# Nanobody designs against a Serratia DUF2913 family protein

The helical site on this DUF2913 family protein from Serratia mixes aromatic and aliphatic side chains with acids and bases. A binder has to cover the greasy surfaces without stranding the neighboring charges away from water.

The target sequence, possibly one domain of the protein, is: MRFPGKHHLSAQPSGVLRPGSTGHDGIAGTPYAENLFLIRWLAIAQKQKRFPRSVAIDIQWLLDRGRKHGPAGHLRQHLEYLWRSCSGNLAAQSDLFRLTYASETLKDQGWDNYVLDAKEWKSGIVPTPSQHNGFYVEKTALNAAFAQDGRHLHAVTFRVVGDADRFMHVMAEYGLCTRRQGSTSACHTIALEPA

The starting nanobody is: QVQLQESGGGLVQAGGSLRLSCAAAGRTSSIYFMGWFRQAPGKEREFVGTMDWEEGTTYYADSVKGRFIISRDNAKNTVYLQMNSLKPEDTAVYYCAANTRPGASASFYNYWGQGTQVTVSS

Computed backbone of the complex, before any changes:
């Protein structure tokens, strides 16, 4: 199976599985335009036999779904799920890959995500309004916590504003281990720990 | 959890027809696909056909296209396999299978029935 950018998943969360925006094609960046792009991409790749026979029915199913339901068929989500499943079993997916998808799930649920530099982290300034769910991590700590192949090496502290139980629940859905370290009046401190 | 029970297997002459049934129980609202696999003696289990549970769209292996038809009743907890123009090569244990994940490939099916024997005599 050849999906775009699989070699970079350990280093580039969230952006690697998205086809580049083609918002310059006359239906700029709409869900409808994305659906048409994915249909065309899948159909061309299917005709060129780029997919293993073991997923041929899945590819045909996704094409049928996108053509019948348009954006309501959720082709991107299903294609990303198929890709995760075909890149190895879910237990063998890198920890960084699973963190990437947990983060995207939270963002789809309306959460703000911030990667802060060391100065921003030390200041304690969190730009999320108190009515919004958000999660924050320091850039250097995040990068150092994962090996080059995406294995989780060291605990990483997140600052979470809002529904910390929901944050921990979503992380657990992707097989990630979290522990609450404490709370301040401004946020919850939650460690993401190696399994 | 999903529990699956097949029925309807038996002995039939070549050229004949047989209908298999699979009743599903439990958390059936989580099913993405329900379908059929078969395993002849000494062979690997092979895909026969499946149904997208929400939409009713069916997909078949090339070896059975045009001869086998997957359907369901209005209750939507039972899937059928109508097998027509049966050949001795169709002799196998037929398994009903379901998955609760968005994929139709064999590795996604996580619930299986016990199987029902179909024997096609020449």
């Amino acid at each position: 199976m050849r999906f775009p950018g699989k070699h970079h998943l350990s280093a580039q969360p969230s952006g690697v599985l998205r086809p580049g925006s083609t918002g310059h094609d006359g239906i700029a960046g709409t869900p409808y335009a994305e659906n048409l792009f994915l249909i065309r991409w899948l159909a061309i790749a299917q005709k060129q036999k780029r997919f293993p026979r073991s997923v041929a029915i899945d590819i045909q199913w996704l094409l049928d779904r996108g053509r019948k339901h348009g954006p309501a068929g959720h082709l991107r989500q299903h294609l990303e799920y198929l890709w995760r499943s075909c890149s190895g079993n879910l237990a063998a997916q890198s920890d960084l890959f699973r963190l990437t998808y947990a983060s995207e799930t939270l963002k789809d649920q309306g959460w703000d995500n911030y990667v802060l530099d060391a100065k921003e982290w030390k200041s304690g300034i969190v730009p999320t309004p108190s009515q919004h769910n958000g999660f924050y991590v320091e850039k250097t700590a995040l990068n150092a916590a994962f090996a080059q192949d995406g294995r989780h090496l060291h605990a990483v502290t997140f600052r979470v504003v809002g529904d910390a139980d929901r944050f921990m629940h979503v992380m657990a859905e992707y097989g990630l281990c979290t522990r609450r370290q404490g709370s301040t009046s401004a946020c919850h401190t939650i460690a993401l720990e190696p399994a | 959890q999903v529990q699956l029970q097949e029925s309807g297997g038996g002995l039939v002459q070549a050229g004949g027809s047989l209908r298999l049934s699979c009743a599903a129980a439990g958390r059936t609202s989580s099913i993405y696909f329900m379908g059929w696999f078969r395993q002849a003696p000494g062979k690997e289990r092979e895909f026969v056909g499946t149904m997208d549970w929400e939409e009713g769209t069916t997909y078949y292996a090339d070896s059975v296209k045009g001869r086998f038809i997957i359907s369901r009743d209005n209750a939507k907890n039972t899937v059928y396999l109508q097998m027509n123009s049966l050949k001795p090569e169709d002799t196998a244990v037929y398994y009903c299978a379901a998955n609760t994940r968005p994929g139709a490939s064999a590795s996604f099916y996580n619930y299986w029935g016990q199987g029902t024997q179909v024997t096609v005599s020449s």

Numbering runs sequentially along each chain, without an antibody scheme. Every structure here is modelled, and each reported effect comes from a computed assessment of the interface rather than a measurement.

At the start, binder F33, D52 and Y59 surround target W61, and framework F47 rests on target I57. Binder E55 reaches target K68 and H69, while CDR3 runs from target S54 and D58 across to Y81, L82 and S85. Each design is compared with the parent, the best sequence up to that point.

## F33I

With F33I, predicted affinity decreases. Binder F33, in CDR1, lies against target W61, and the isoleucine variant cannot be placed with confidence. A branched aliphatic group is probably a poor substitute for a flat ring beside the indole.

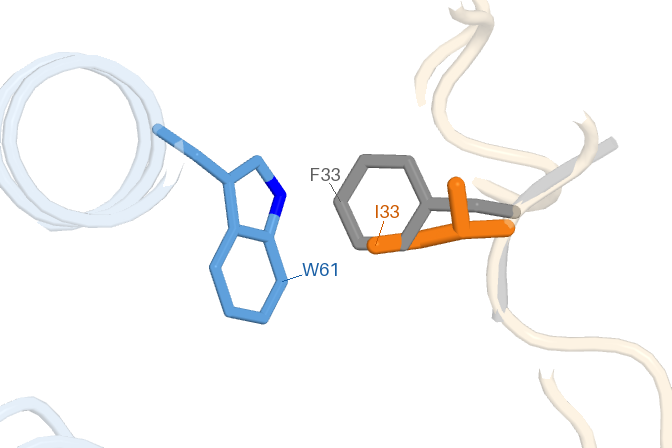
F33I overlaid on the parent's pose near target W61, with the old side chain gray, the new one orange and target residues blue. Throughout, dashed lines are the polar contacts of just the one model drawn; the discussion ignores those that don't recur across predictions.

## F33S + D52E

Predicted affinity decreases for F33S + D52E. In the parent, both binder residues touch target W61, and D52 in CDR2 also hydrogen bonds to it. The variant has no reliable pose. Losing the ring again is a plausible cause, but the longer acid may contribute.

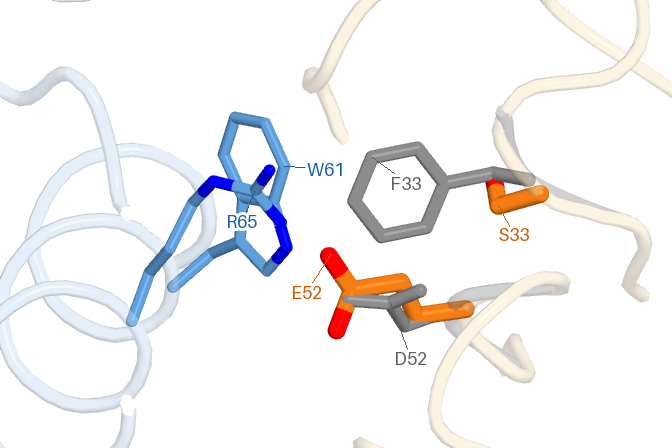
F33S + D52E overlaid on the parent's pose, with target W61 and R65.

## D52W + N110R

D52W + N110R increases predicted affinity. Binder W52 gives up the aspartate's hydrogen bond but spreads across target W61, D64, R65 and H69 as the nanobody repositions. A broad indole can cover both rings and the carbon stems of charged residues, which may explain the gain. Binder position 110, in CDR3, has no lasting contact before or after, though its share cannot be separated. This design becomes the parent.

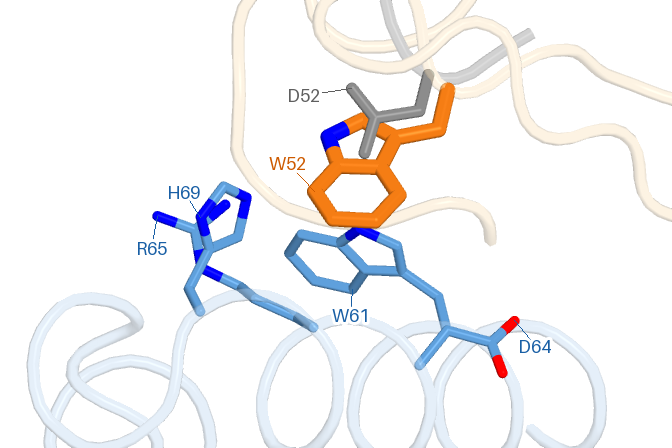
D52W with target W61, D64, R65 and H69.

## W52L + G103Y

W52L + G103Y brings a large decrease in predicted affinity, and no dependable pose emerges. Leucine offers less surface than binder W52 for the patch around target W61 and R65. Tyrosine adds bulk in CDR3 where G103 only grazes target D58 and W61. Either lost coverage or crowding could be responsible.

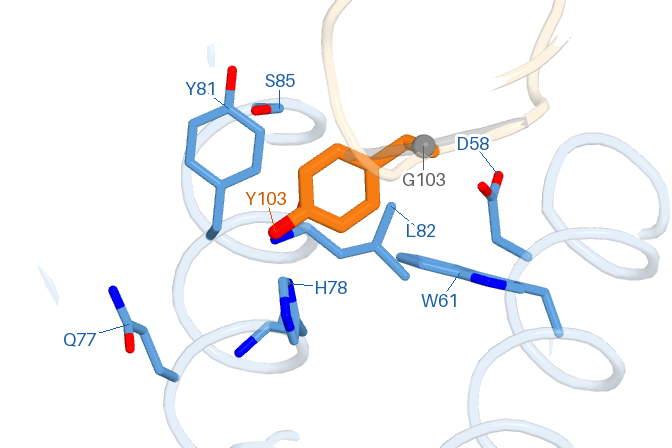
G103Y overlaid on the parent's pose, with target D58, W61, Q77, H78, Y81, L82 and S85.

## Y59N

Y59N alone decreases predicted affinity sharply. Binder Y59, in CDR2, lies along target I57, Q60, W61 and D64 and hydrogen bonds to D64. With asparagine, the complex becomes uncertain. The amide can still form hydrogen bonds, but it likely lacks the reach and surface to span this stretch of helix.

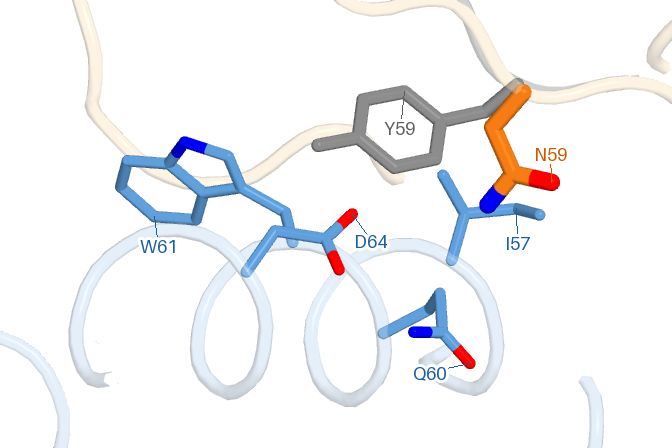
Y59N overlaid on the parent's pose, with target I57, Q60, W61 and D64.

## E55Q + A104I

For E55Q + A104I, predicted affinity decreases greatly. Binder E55, in CDR2, forms a salt bridge with target K68 and a hydrogen bond with H69. Binder A104, in CDR3, touches target I57 and bonds to D58 through its backbone. The variant's placement is unresolved, and both the neutralized charge and the added bulk are suspects.

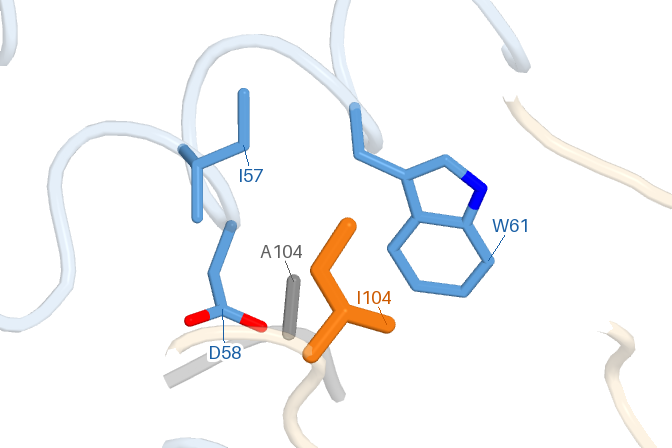
A104I with target I57, D58 and W61.

## E55F + T57Y

A large decrease in predicted affinity follows E55F + T57Y, with no trustworthy pose. Phenylalanine cannot reproduce binder E55's polar bonds to target K68 and H69. Binder T57, also in CDR2, merely brushes target D64, and a tyrosine there may not fit. The two effects remain entangled.

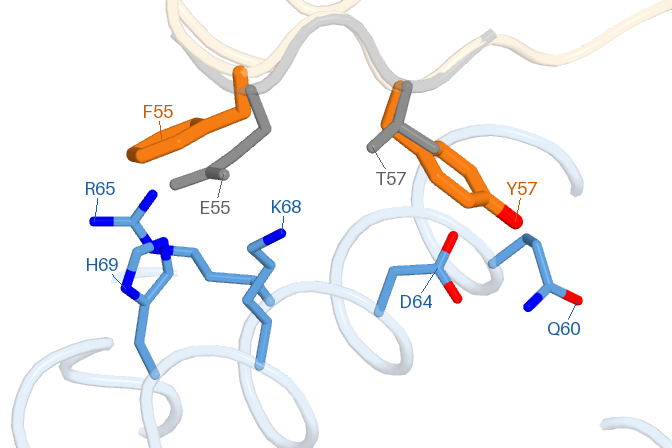
E55F + T57Y overlaid on the parent's pose, with target Q60, D64, R65, K68 and H69.

## Y59L + A104E

Predicted affinity decreases steeply with Y59L + A104E, and the model settles on no clear complex. Leucine keeps binder position 59 hydrophobic but lacks a hydroxyl for target D64. Glutamate at binder 104 would bring negative charge near target D58, which could add repulsion.

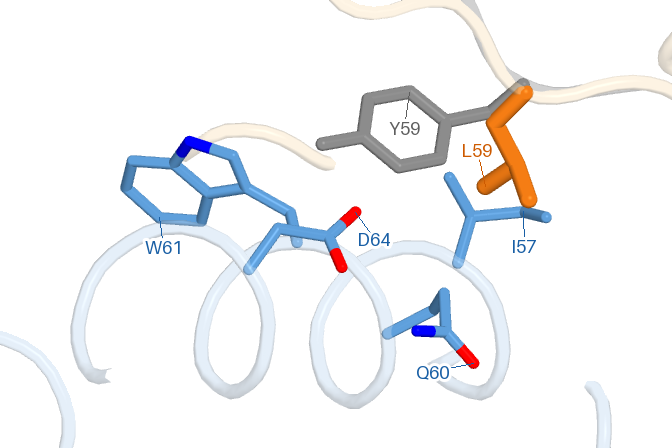
Y59L overlaid on the parent's pose, with target I57, Q60, W61 and D64.

## E54W + A104N

E54W + A104N also decreases predicted affinity by a wide margin. Tryptophan removes the salt bridge from binder E54, in CDR2, to target R65, and asparagine puts a larger, polar group where binder A104 meets target I57. With the pose in doubt, neither can be singled out.

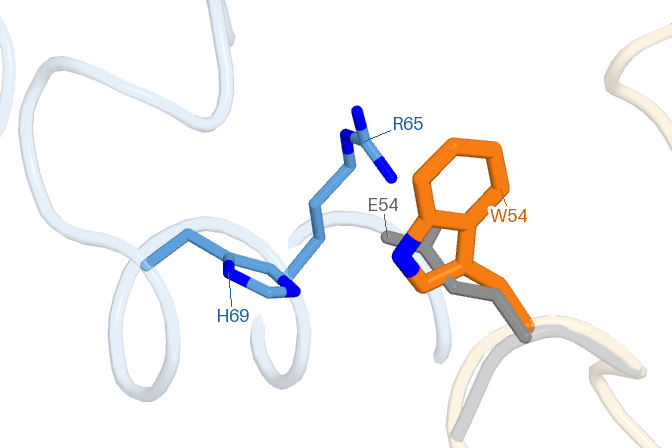
E54W overlaid on the parent's pose, with target R65 and H69.

## Y59V + F108L

With Y59V + F108L, predicted affinity decreases strongly and the binding geometry is uncertain. The binder loses the Y59 ring beside target W61 and the CDR3 F108 ring beside target L82 and S85. Smaller aliphatic groups may underfill both sites, although changing Y59 has already been costly by itself.

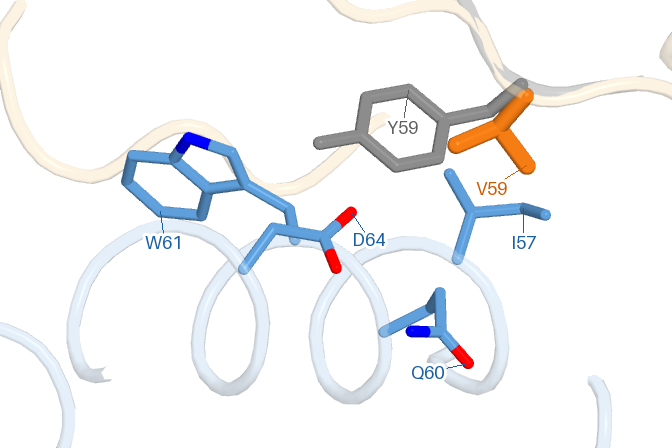
Y59V overlaid on the parent's pose, with target I57, Q60, W61 and D64.

## S105L

S105L produces a large increase in predicted affinity. Binder S105, in CDR3, hydrogen bonds to the backbone of target S54 and to D58. Leucine retains only its own backbone bond to D58, but now nestles against target D58, L82 and C86. The nanobody adjusts, and its F108 gains contact with target Y81.

Burying nonpolar surface here appears to be worth more than the serine's side-chain bonds, which water could also supply. S105L is carried forward.

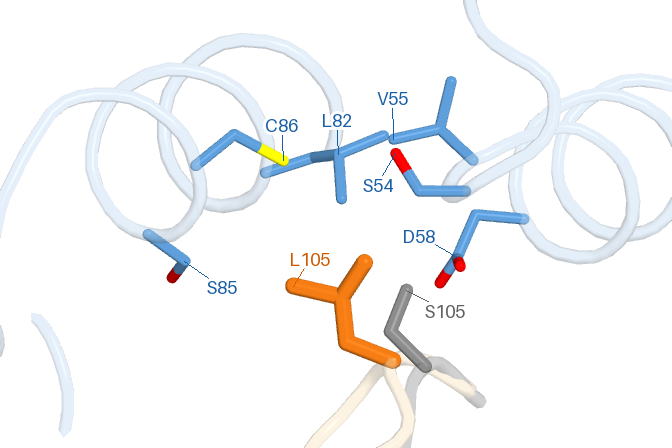
S105L, with the old binder overlaid on the new pose, beside target S54, V55, D58, L82, S85 and C86.

## T50F + F108T

Predicted affinity decreases heavily for T50F + F108T, which yields no convincing pose. Binder T50, in CDR2, only skims target I57 and may have little room for a ring. Threonine at binder 108 removes the aromatic surface that now meets target Y81 and S85. Either change could account for the loss.

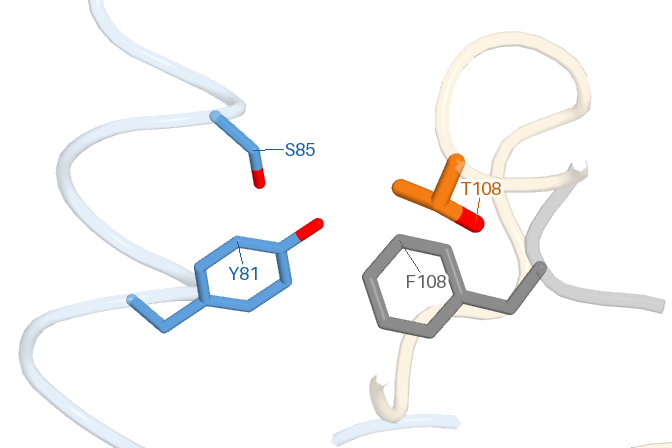
F108T with target Y81 and S85.

## M34V

M34V leaves predicted affinity essentially unchanged. Neither side chain at this binder CDR1 position maintains contact with the target, consistent with a tolerated swap away from the interface. The parent keeps M34.

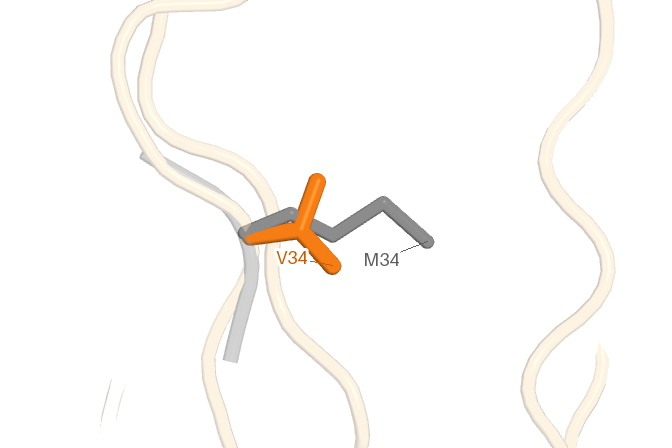
M34V, with the old binder overlaid on the new pose and no target residue close enough to draw.

## Y111E

Y111E causes a large decrease in predicted affinity. Binder position 111, in CDR3, has no persistent target contact as either residue, yet the nanobody moves. Direct contacts do not explain the result; the tyrosine may support the loop's shape.

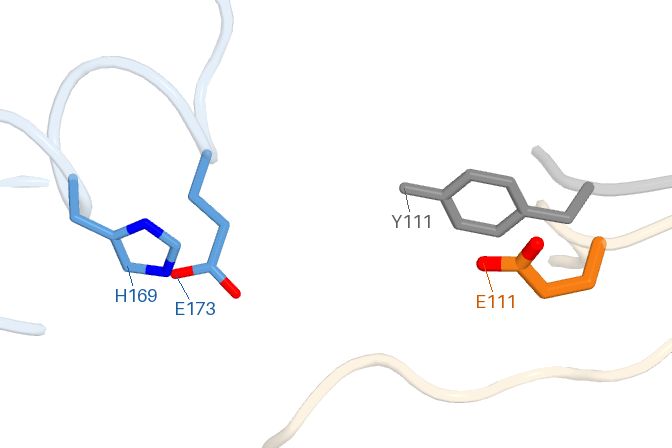
Y111E with target H169 and E173.

## P102L + G103V

For P102L + G103V, the decrease in predicted affinity is large, and the variant lacks a credible pose. Binder P102 sits against target H78 and Y81, with G103 at the fringe of target D58 and W61. Proline restricts the backbone and glycine permits unusual angles, so replacing both may distort CDR3.

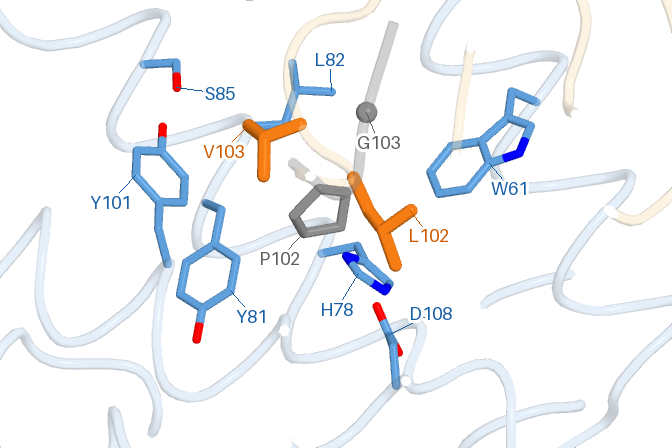
P102L + G103V with target W61, H78, Y81, L82, S85, Y101 and D108.

## P102M + A104R

P102M + A104R decreases predicted affinity substantially. In a rearranged complex, binder M102 loses target H78 and hardly reaches Y81. Binder R104 meets H78 instead of holding target I57 and D58 as alanine does.

Binder Y32 gains a hydrogen bond to target R65, but binder L105 leaves target C86 and binder F108 leaves target Y81. The pair seems to unseat CDR3, disrupting contacts beyond the mutated positions.

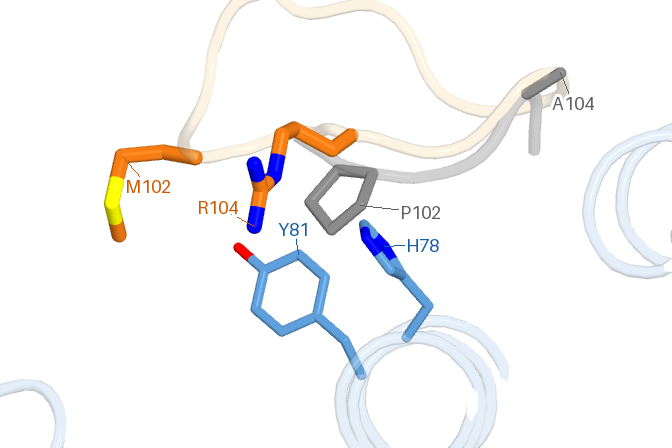
P102M + A104R, with the old binder overlaid on the new pose, beside target H78 and Y81.

## E55K + A104R

Predicted affinity decreases markedly with E55K + A104R, leaving the pose undetermined. Binder E55 touches target K68 and hydrogen bonds to H69, so lysine would set like charges together. Arginine at binder 104 might seem a partner for target D58, but could be too long for the alanine's place beside target I57.

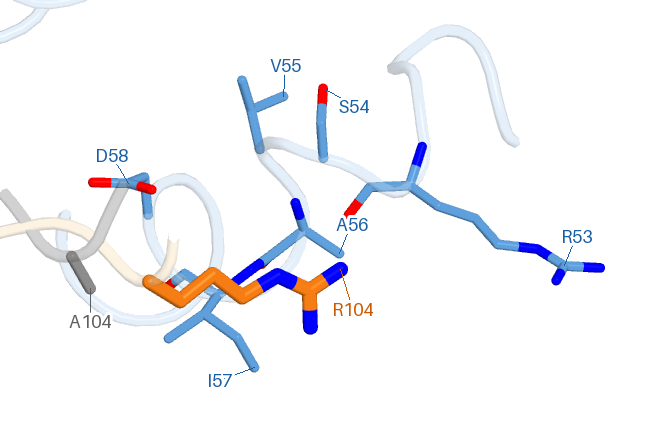
A104R overlaid on the parent's pose, with target R53, S54, V55, A56, I57 and D58.

## N99T + R110K

N99T + R110K increases predicted affinity. Neither binder CDR3 position holds a stable target contact before or after. The nanobody nevertheless resettles, and its L105 now also reaches target V55. An indirect effect on loop seating is plausible, though it cannot be assigned to either mutation. Both are kept.

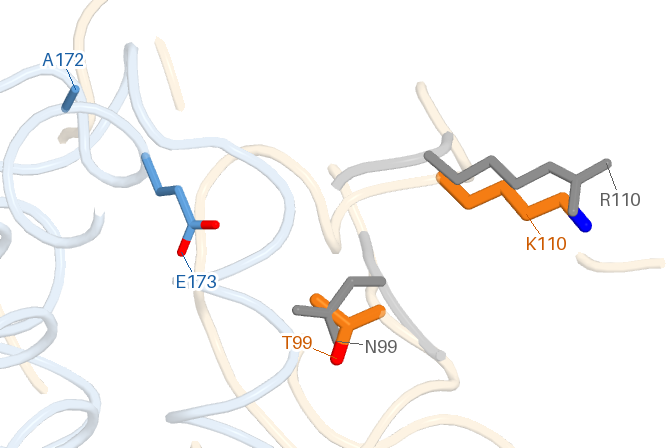
N99T + R110K with target A172 and E173.

## What this target wants from a binder

The best design carries D52W + N99T + S105L + N110K relative to the start. Its predicted affinity is far higher, and its modelled interface is moderately confident.

Its sequence is: QVQLQESGGGLVQAGGSLRLSCAAAGRTSSIYFMGWFRQAPGKEREFVGTMWWEEGTTYYADSVKGRFIISRDNAKNTVYLQMNSLKPEDTAVYYCAATTRPGALASFYKYWGQGTQVTVSS

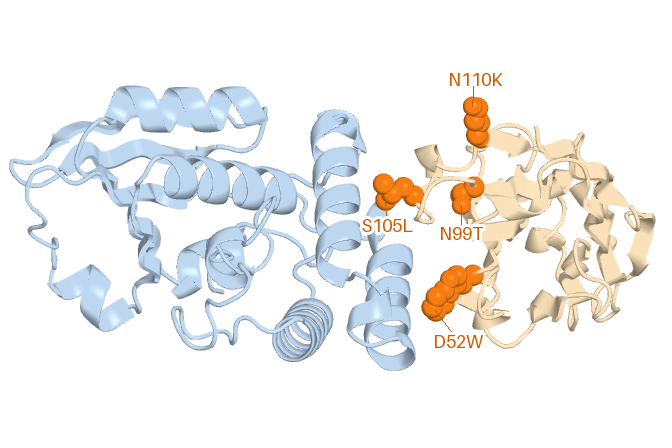
The whole final complex, with the target pale blue, the binder pale orange and side chains that differ from the start as orange spheres.

The predictions favor aromatic coverage of target W61 by binder F33, W52 and Y59, with binder F47 against target I57. Single mutations support keeping F33 and Y59, whose hydroxyl suits target D64. The evidence for W52 comes from paired changes. At the edge, the favored design keeps acids at binder 54 and 55, facing target R65 and K68, though neither is tested alone.

In CDR3, the clearest predicted gain comes from hydrophobic L105, which fits among target V55, L82 and C86 while its backbone bonds to D58. Around it, the models favor compact binder P102, G103 and A104, and aromatic F108 against target Y81 and S85, again on paired evidence.

The predictions argue against shrinking the interface aromatics, removing the CDR2 acids or enlarging binder positions 102 to 104. Residues without target contacts also need care: M34V is tolerated, but Y111E carries a large predicted cost.